# Fitting a Helical Minibinder to an Anti-Sigma Factor Antagonist

The target, an anti-sigma factor antagonist: MADNREAVGHGRLTVVRTETDDITVLGLDGEIDHQSVGGLTRALSPADTAAGRRVVVDLSQVTFMDSSGVNALIGAFHSTQTAQGWLRLVGARGAVLRTLQLVGLDTFVPFHPTLEDALAATDPDN

The starting binder, 86 residues long: SREEIDELIRRIAEIFERLSGEGSWLFEYTLKRLVDNKDAEELKADLEELFELFSGPDWSESDKEELEDLADRLVEAKRELEEEEQ

Structure prediction before any mutation:
């Protein structure tokens, strides 16, 4: 039988979801735009993440992000806050980092250089 | 005046919401943060970049001109506020 472990793709974006120690980790690869963002939005949905409260989004393999990606991340932030959890971002760089800093996401969502750092971090709002 | 700045922010945010379909709180938050954390020259540059980020092919020249006018007025109001704080 064929192996069905392929990551879910939508447009030019691949989203790989991993659960570890009650943390949902979303590994993103490719480009986030209006055509591809649906995969990210579905992965961020509280109905699809049983623990939905603690989310890491790994942006290290993301090469492009438009306003739809920004909106998805802000929505996820609000969702995790409502659930008394947190959202952390990993590996944002280049134009993606510039875009997120422009809208001020770095003022209320912690950014980390690596997944290991994000998983080890303590909540800065404590 | 701060009142003029807040009115300009709201007007810009309403246009973005109409053009992009995004919620107005995002644009108001973004604009307030830029005004509060940047000097007038930095604000001008960041507003141009913000417009490019959210612009789409369906934006008319009239919409672009209206946003540019409001942005110029916001930058001037910010400069006036900076002068008052000296």

The site is largely helical. One stretch of the target presents S67, N71, I74 and H78. Another presents the hydrophobic L102, V103, L105 and F108, with a short loop at G104. The binder meets this surface mainly with its second and third helices.

All structures and effects described here come from computational prediction, not measurement. Each mutant is made from the incumbent, the best design so far, and compared with it.

## 1. E49D/F54S

In the binder's third helix, E49 forms a salt bridge with target R98 and rests on L102, while F54 lies against target S67 and V103. The mutant's predicted affinity decreases. D49 only grazes target L102, and S54 only grazes S67. Both side chains seem too short to reach their partners properly, though their separate costs are unknown.

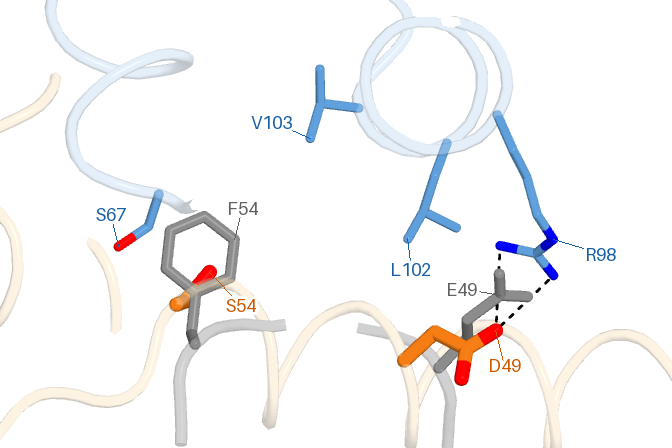
E49D/F54S beside target S67, R98, L102 and V103, with old side chains gray, new ones orange and target residues blue. Each close-up shows one of several predicted models, with close polar atoms joined by dashes; the text follows the consensus of the predictions, so the two can differ.

## 2. Y29N

Y29, in the binder's second helix, hydrogen-bonds to target T107 and packs against F108. Next to the incumbent, Y29N is predicted to bind worse. Asparagine loses the bond and scarcely reaches F108, and binder W25 leaves target H78. A small amide is probably a poor replacement for an aromatic ring here.

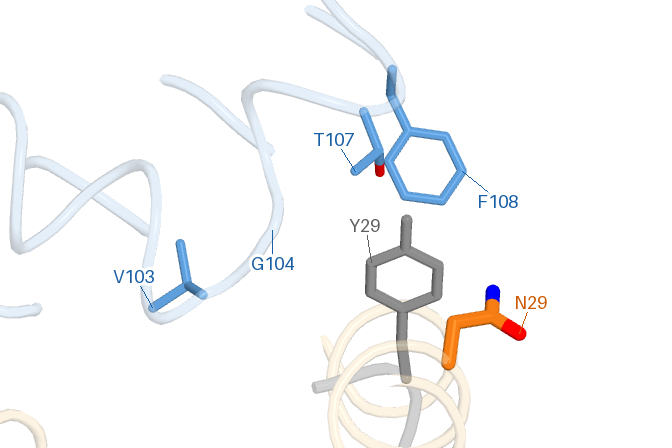
Y29N with target V103, G104, T107 and F108.

## 3. L34K

Binder L34, in the second helix, makes only glancing contact with target L102. The prediction flags L34K as a possible affinity gain, and it becomes the incumbent. K34 hydrogen-bonds to the L102 backbone, and binder F27 now meets target V103. Lysine's long chain probably delivers its amino group to a carbonyl that leucine cannot engage.

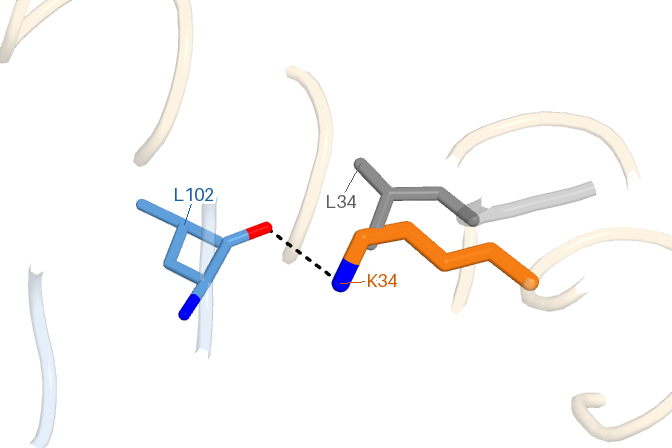
L34K with target L102.

## 4. T30V

T30, in the binder's second helix, hydrogen-bonds to the backbone of target V103 and sits against V103 and G104. Once T30V is introduced, the modelled interaction weakens sharply. V30 hardly touches V103, and binder W25 and F27 lose contact with target F77 and V103, respectively. Valine has nearly threonine's shape, which points to the missing hydroxyl as the cause.

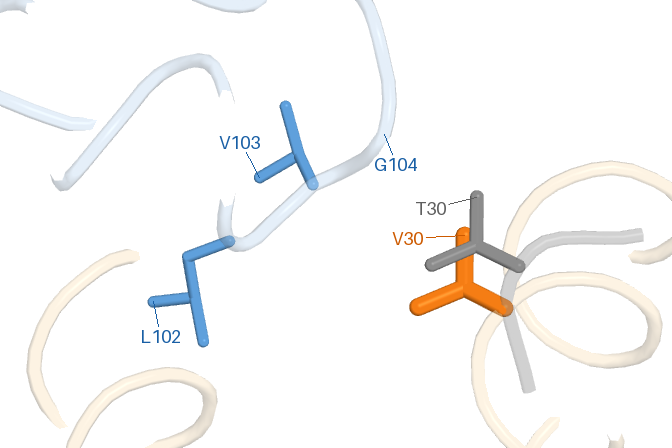
T30V with target L102, V103 and G104.

## 5. F27W/L50I/F54Y

Binder F27, in the second helix, touches target V103. In the third, L50 touches target L102 and V103, and F54 covers target S67, V70 and V103. The mutant's predicted affinity increases, and all three substitutions are carried forward.

W27 retains V103, and I50 keeps only L102. Y54 lies against target S67 and N71 and hydrogen-bonds to N71, as binder S20 now does too. Pairing with this amide may explain the gain, but so may the broader ring of W27.

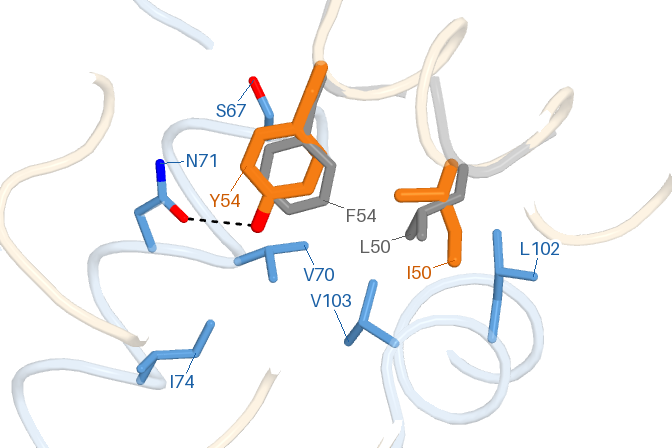
L50I/F54Y with target S67, V70, N71, L102 and V103.

## 6. R33Y/L53M

Binder R33, in the second helix, brushes target T107, while L53, in the third, nestles among target D66, S67 and T99. This mutant is predicted to bind far worse than the incumbent. Y33 finds no lasting partner, M53 keeps only T99, and binder S20 loses its bond to target N71. Unbranched methionine may fill leucine's space poorly, although R33Y could share the blame.

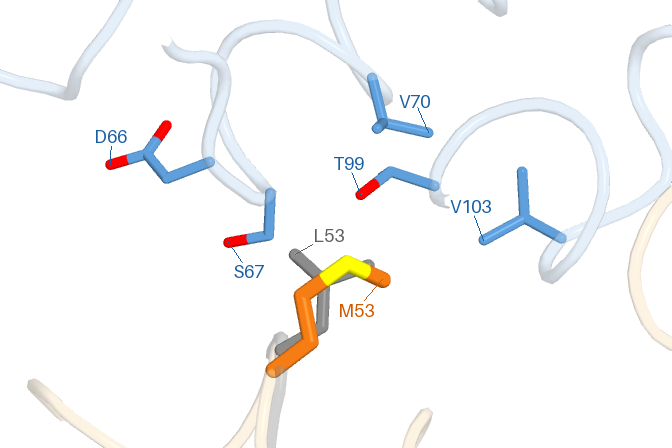
L53M with target D66, S67 and T99.

## 7. T30V/E49V/Y54T

Binder T30 hydrogen-bonds to the target's V103 backbone, E49 rests on target L102, and Y54 touches target S67 and bonds to N71. The computed result suggests a large affinity loss. The binder can no longer be placed reliably on the target, so no new contacts can be described. Removing hydrogen bonds from both contacting helices, along with an aromatic ring, is a plausible cause.

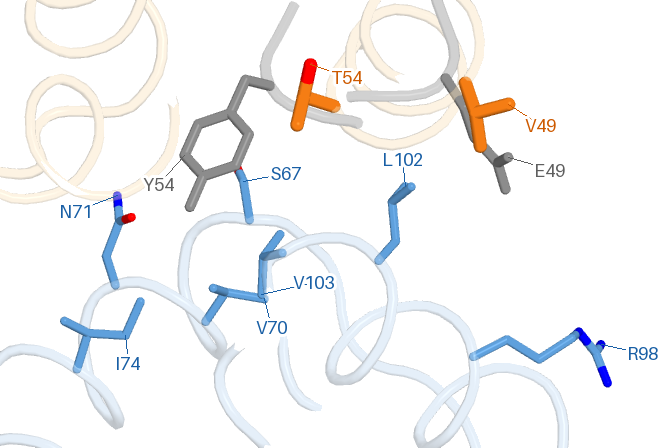
E49V/Y54T with target S67, N71, R98 and L102.

## 8. G23S/W25D/Y29I

G23, in a binder loop, skims target I74. In the helix that follows, W25 lies against target F77 and F108, and Y29 against F108. With these substitutions, the predicted interaction weakens. I29 still reaches F108, but S23 and D25 make no consistent contact, and binder S20 releases target N71. Aspartate probably suits this aromatic patch poorly, though its effect is not isolated.

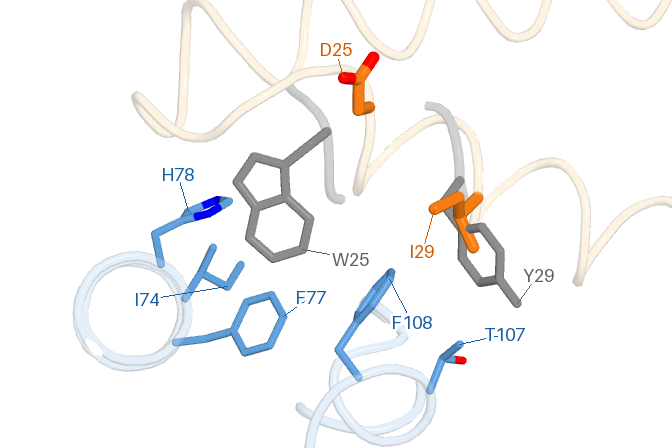
W25D/Y29I with target I74, F77, H78, T107 and F108.

## 9. T30V

Binder T30 still touches target V103 and bonds to its backbone in the incumbent carrying W27, I50 and Y54. The T30V mutant's predicted affinity decreases greatly. V30 contacts target F108 instead, binder W25 trades F108 for target H78, and binder S20 loses its bond to target N71. The new hydrophobic contact apparently cannot replace the backbone hydrogen bond.

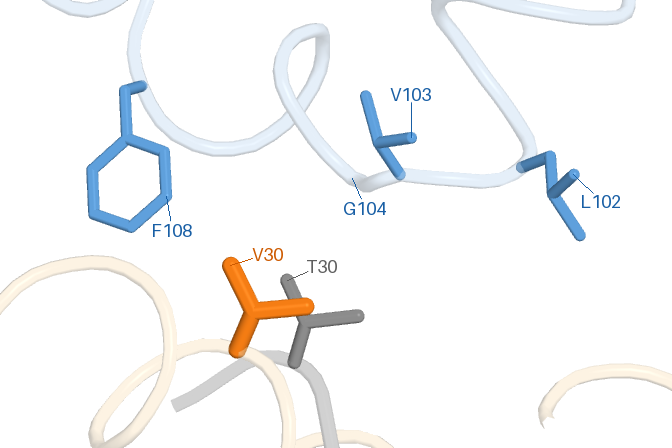
T30V with target L102, V103, G104 and F108.

## 10. L26Y

L26, in the binder's second helix, sits among target I74, L105 and F108. Next to the incumbent, L26Y is expected to bind better, and it is retained. Y26 keeps these contacts and adds hydrogen bonds to the backbone of target V103 and L105. Binder W25 gains target H78, while binder S20 and T30 lose their bonds to N71 and V103.

The ring probably satisfies the hydrophobic surroundings while its hydroxyl, able both to donate and to accept, takes over the role of T30.

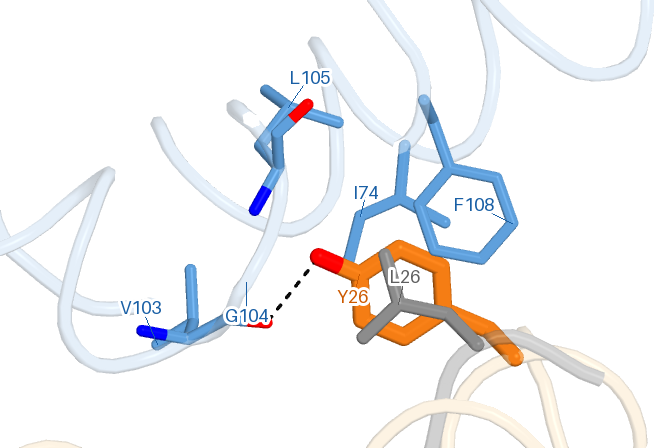
L26Y with target I74, V103, L105 and F108.

## 11. D46P

D46, in the binder's third helix, leans on target L102. D46P is flagged for a possible loss of predicted affinity. P46 makes only marginal contact with L102. Proline also lacks the backbone NH used in helical hydrogen bonding, so it may distort the helix.

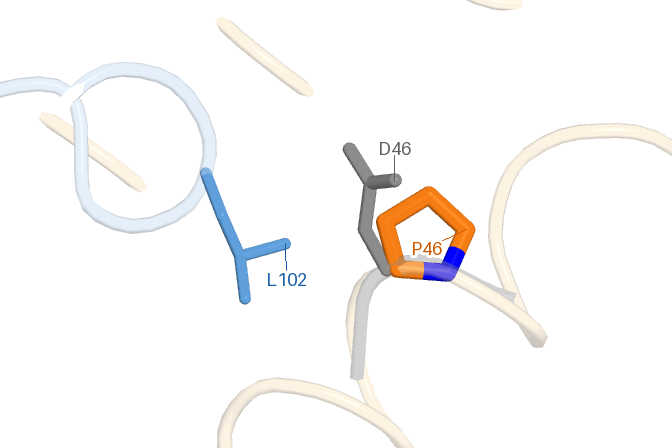
D46P with target L102.

## 12. E22S

E22, in the loop before the binder's second helix, lies across target I74 and G75. Once E22S is introduced, the modelled interaction keeps about the same strength, and the incumbent stays. S22 gives up that packing and hydrogen-bonds to target N71, apparently an even exchange.

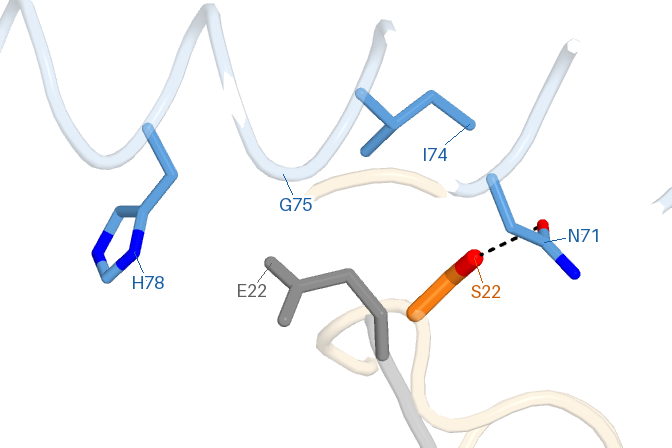
E22S with target N71, I74, G75 and H78.

## 13. E22Q

The same binder glutamate, against target I74 and G75, is replaced by its neutral amide. Predicted affinity is roughly maintained, and the substitution is not kept. Q22 retains I74, and binder Y26 picks up target F77. The negative charge at this position seems to matter little.

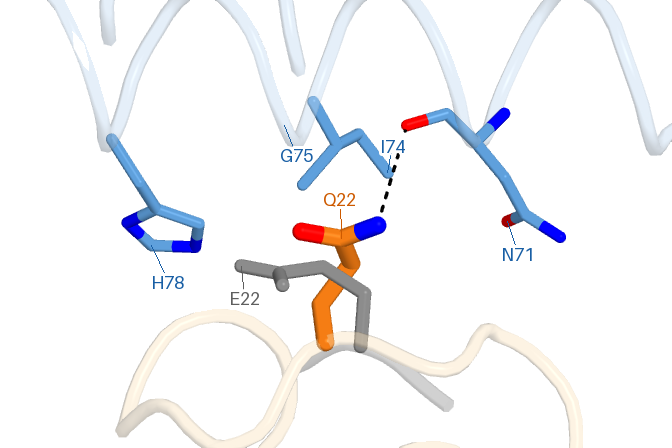
E22Q with target N71, I74, G75 and H78.

## 14. W27M

W27, in the binder's second helix, presses against target V103. Compared with the incumbent, W27M is predicted to bind far worse. M27 has no stable contact, and binder Y26 loses its bond to the target's L105 backbone, although binder T30 regains its bond to V103. The rigid indole may both cover V103 and help position the helix for Y26.

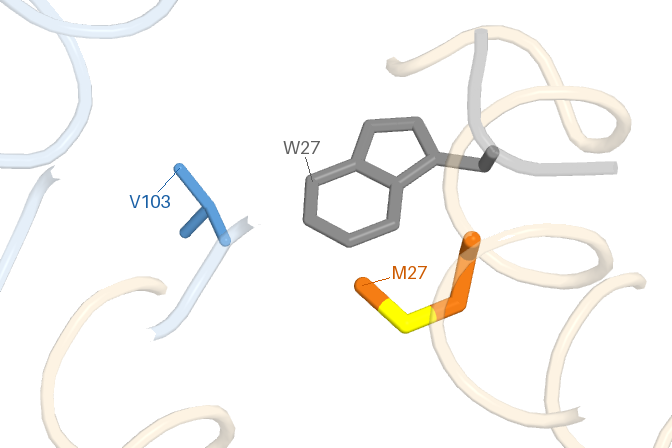
W27M with target V103.

## 15. L53T

Binder L53 extends from the third helix to target D66, S67 and T99. The prediction flags L53T for a large possible affinity loss. T53 merely brushes target S67, T99 and L102, and a new contact between binder Y54 and target V70 does not compensate. Threonine is probably too short. Together with the methionine mutant, this suggests that leucine's shape matters even among polar neighbours.

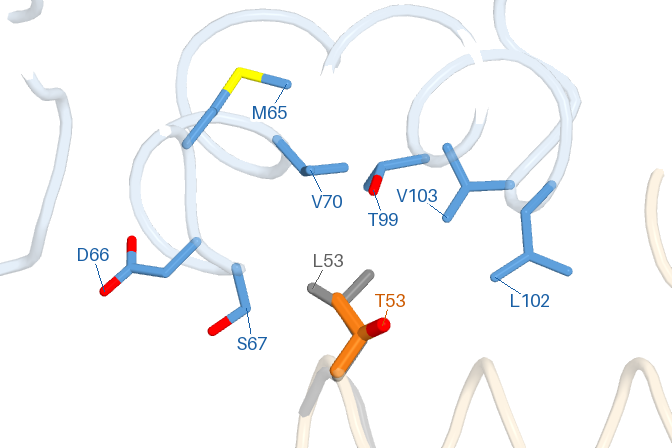
L53T with target D66, S67, V70, T99 and L102.

## 16. E22V/W59A

Both binder positions lie in loops: E22 touches target I74 and G75, whereas W59 has no regular contact with the target. With E22V/W59A, the predicted interaction strengthens, and the mutant becomes the incumbent.

V22 rests on I74, and A59 makes no steady contact. Binder S20 gains a backbone hydrogen bond to target N71, while binder L53 loses target D66. Valine plausibly suits the nonpolar I74, but the contacts do not reveal which substitution is responsible.

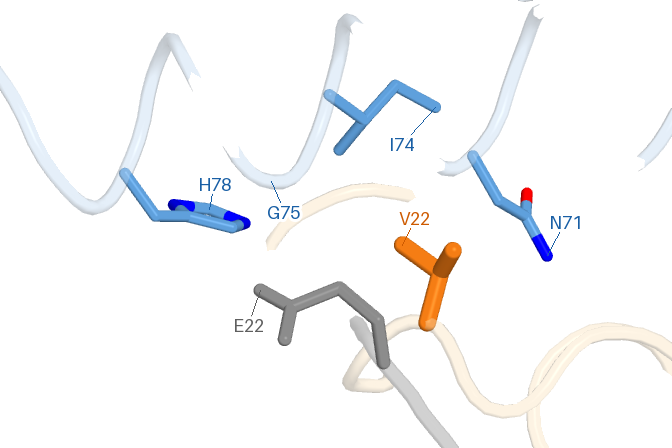
E22V with target N71, I74, G75 and H78.

## 17. W25S/T30V

In the binder's second helix, W25 lies against target H78 and F108, and T30 lightly touches target V103, G104 and F108. The mutant's predicted affinity is approximately maintained, so the incumbent stands. S25 loses contact, while V30 settles against V103, G104 and F108.

Valine is probably tolerated now because Y26 bonds to the target backbone and T30 no longer does. Its closer packing may offset the loss of W25, or both substitutions may matter little.

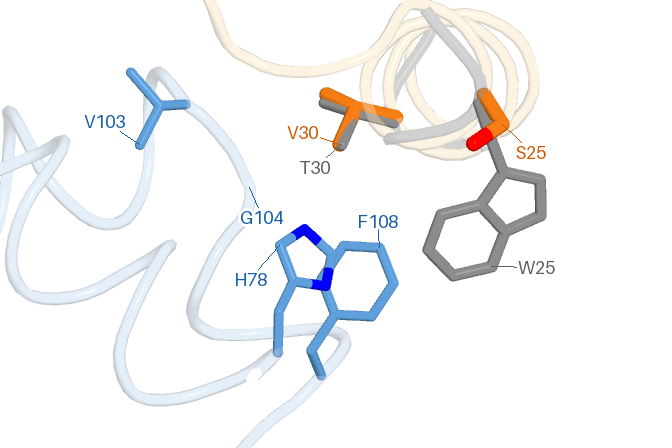
W25S/T30V with target H78, V103, G104 and F108.

## The resulting design

The best design overall is mutant 16, which carries E22V/L26Y/F27W/L34K/L50I/F54Y/W59A. It is predicted to bind far better than the starting binder, and its interface is modelled with confidence.

Its sequence: SREEIDELIRRIAEIFERLSGVGSWYWEYTLKRKVDNKDAEELKADLEEIFELYSGPDASESDKEELEDLADRLVEAKRELEEEEQ

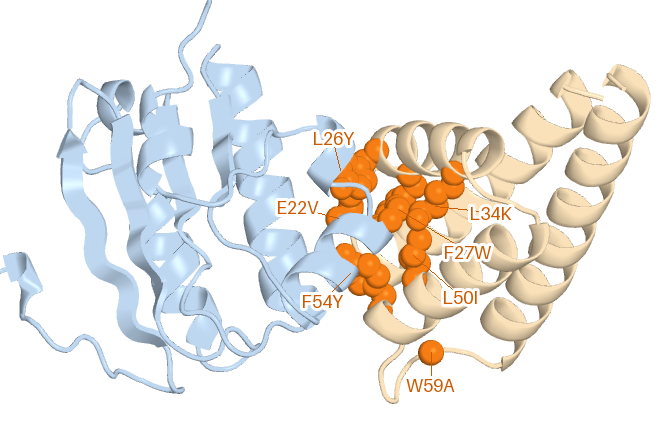
The final complex, with the target pale blue, the binder pale orange and side chains that differ from the start as orange spheres.

## What the target asks of a binder

The predictions favor hydrophobic packing combined with hydrogen bonds to the target's backbone at L102, V103 and L105. On the binder's second helix, this means tyrosine at 26 for both roles, a broad ring at 27 over target V103, an aromatic residue at 29 beside target F108, and a long donor such as lysine at 34. Position 30 appears to need its hydroxyl unless another residue bonds to that backbone.

On the third helix, the predictions favor leucine at 53 between target S67 and T99. Tyrosine at 54, bonding to target N71, and isoleucine at 50, joining binder D46 and E49 around target L102, are supported only as part of a combined change. The same holds for valine at 22, an otherwise tolerant loop position, and alanine at 59.

The substitutions to avoid are methionine at 27, asparagine at 29, proline at 46, threonine at 53 and, on evidence from combined mutants, small side chains at 54. Above all, the predictions argue against removing a hydrogen bond to the target's backbone before another is there to replace it.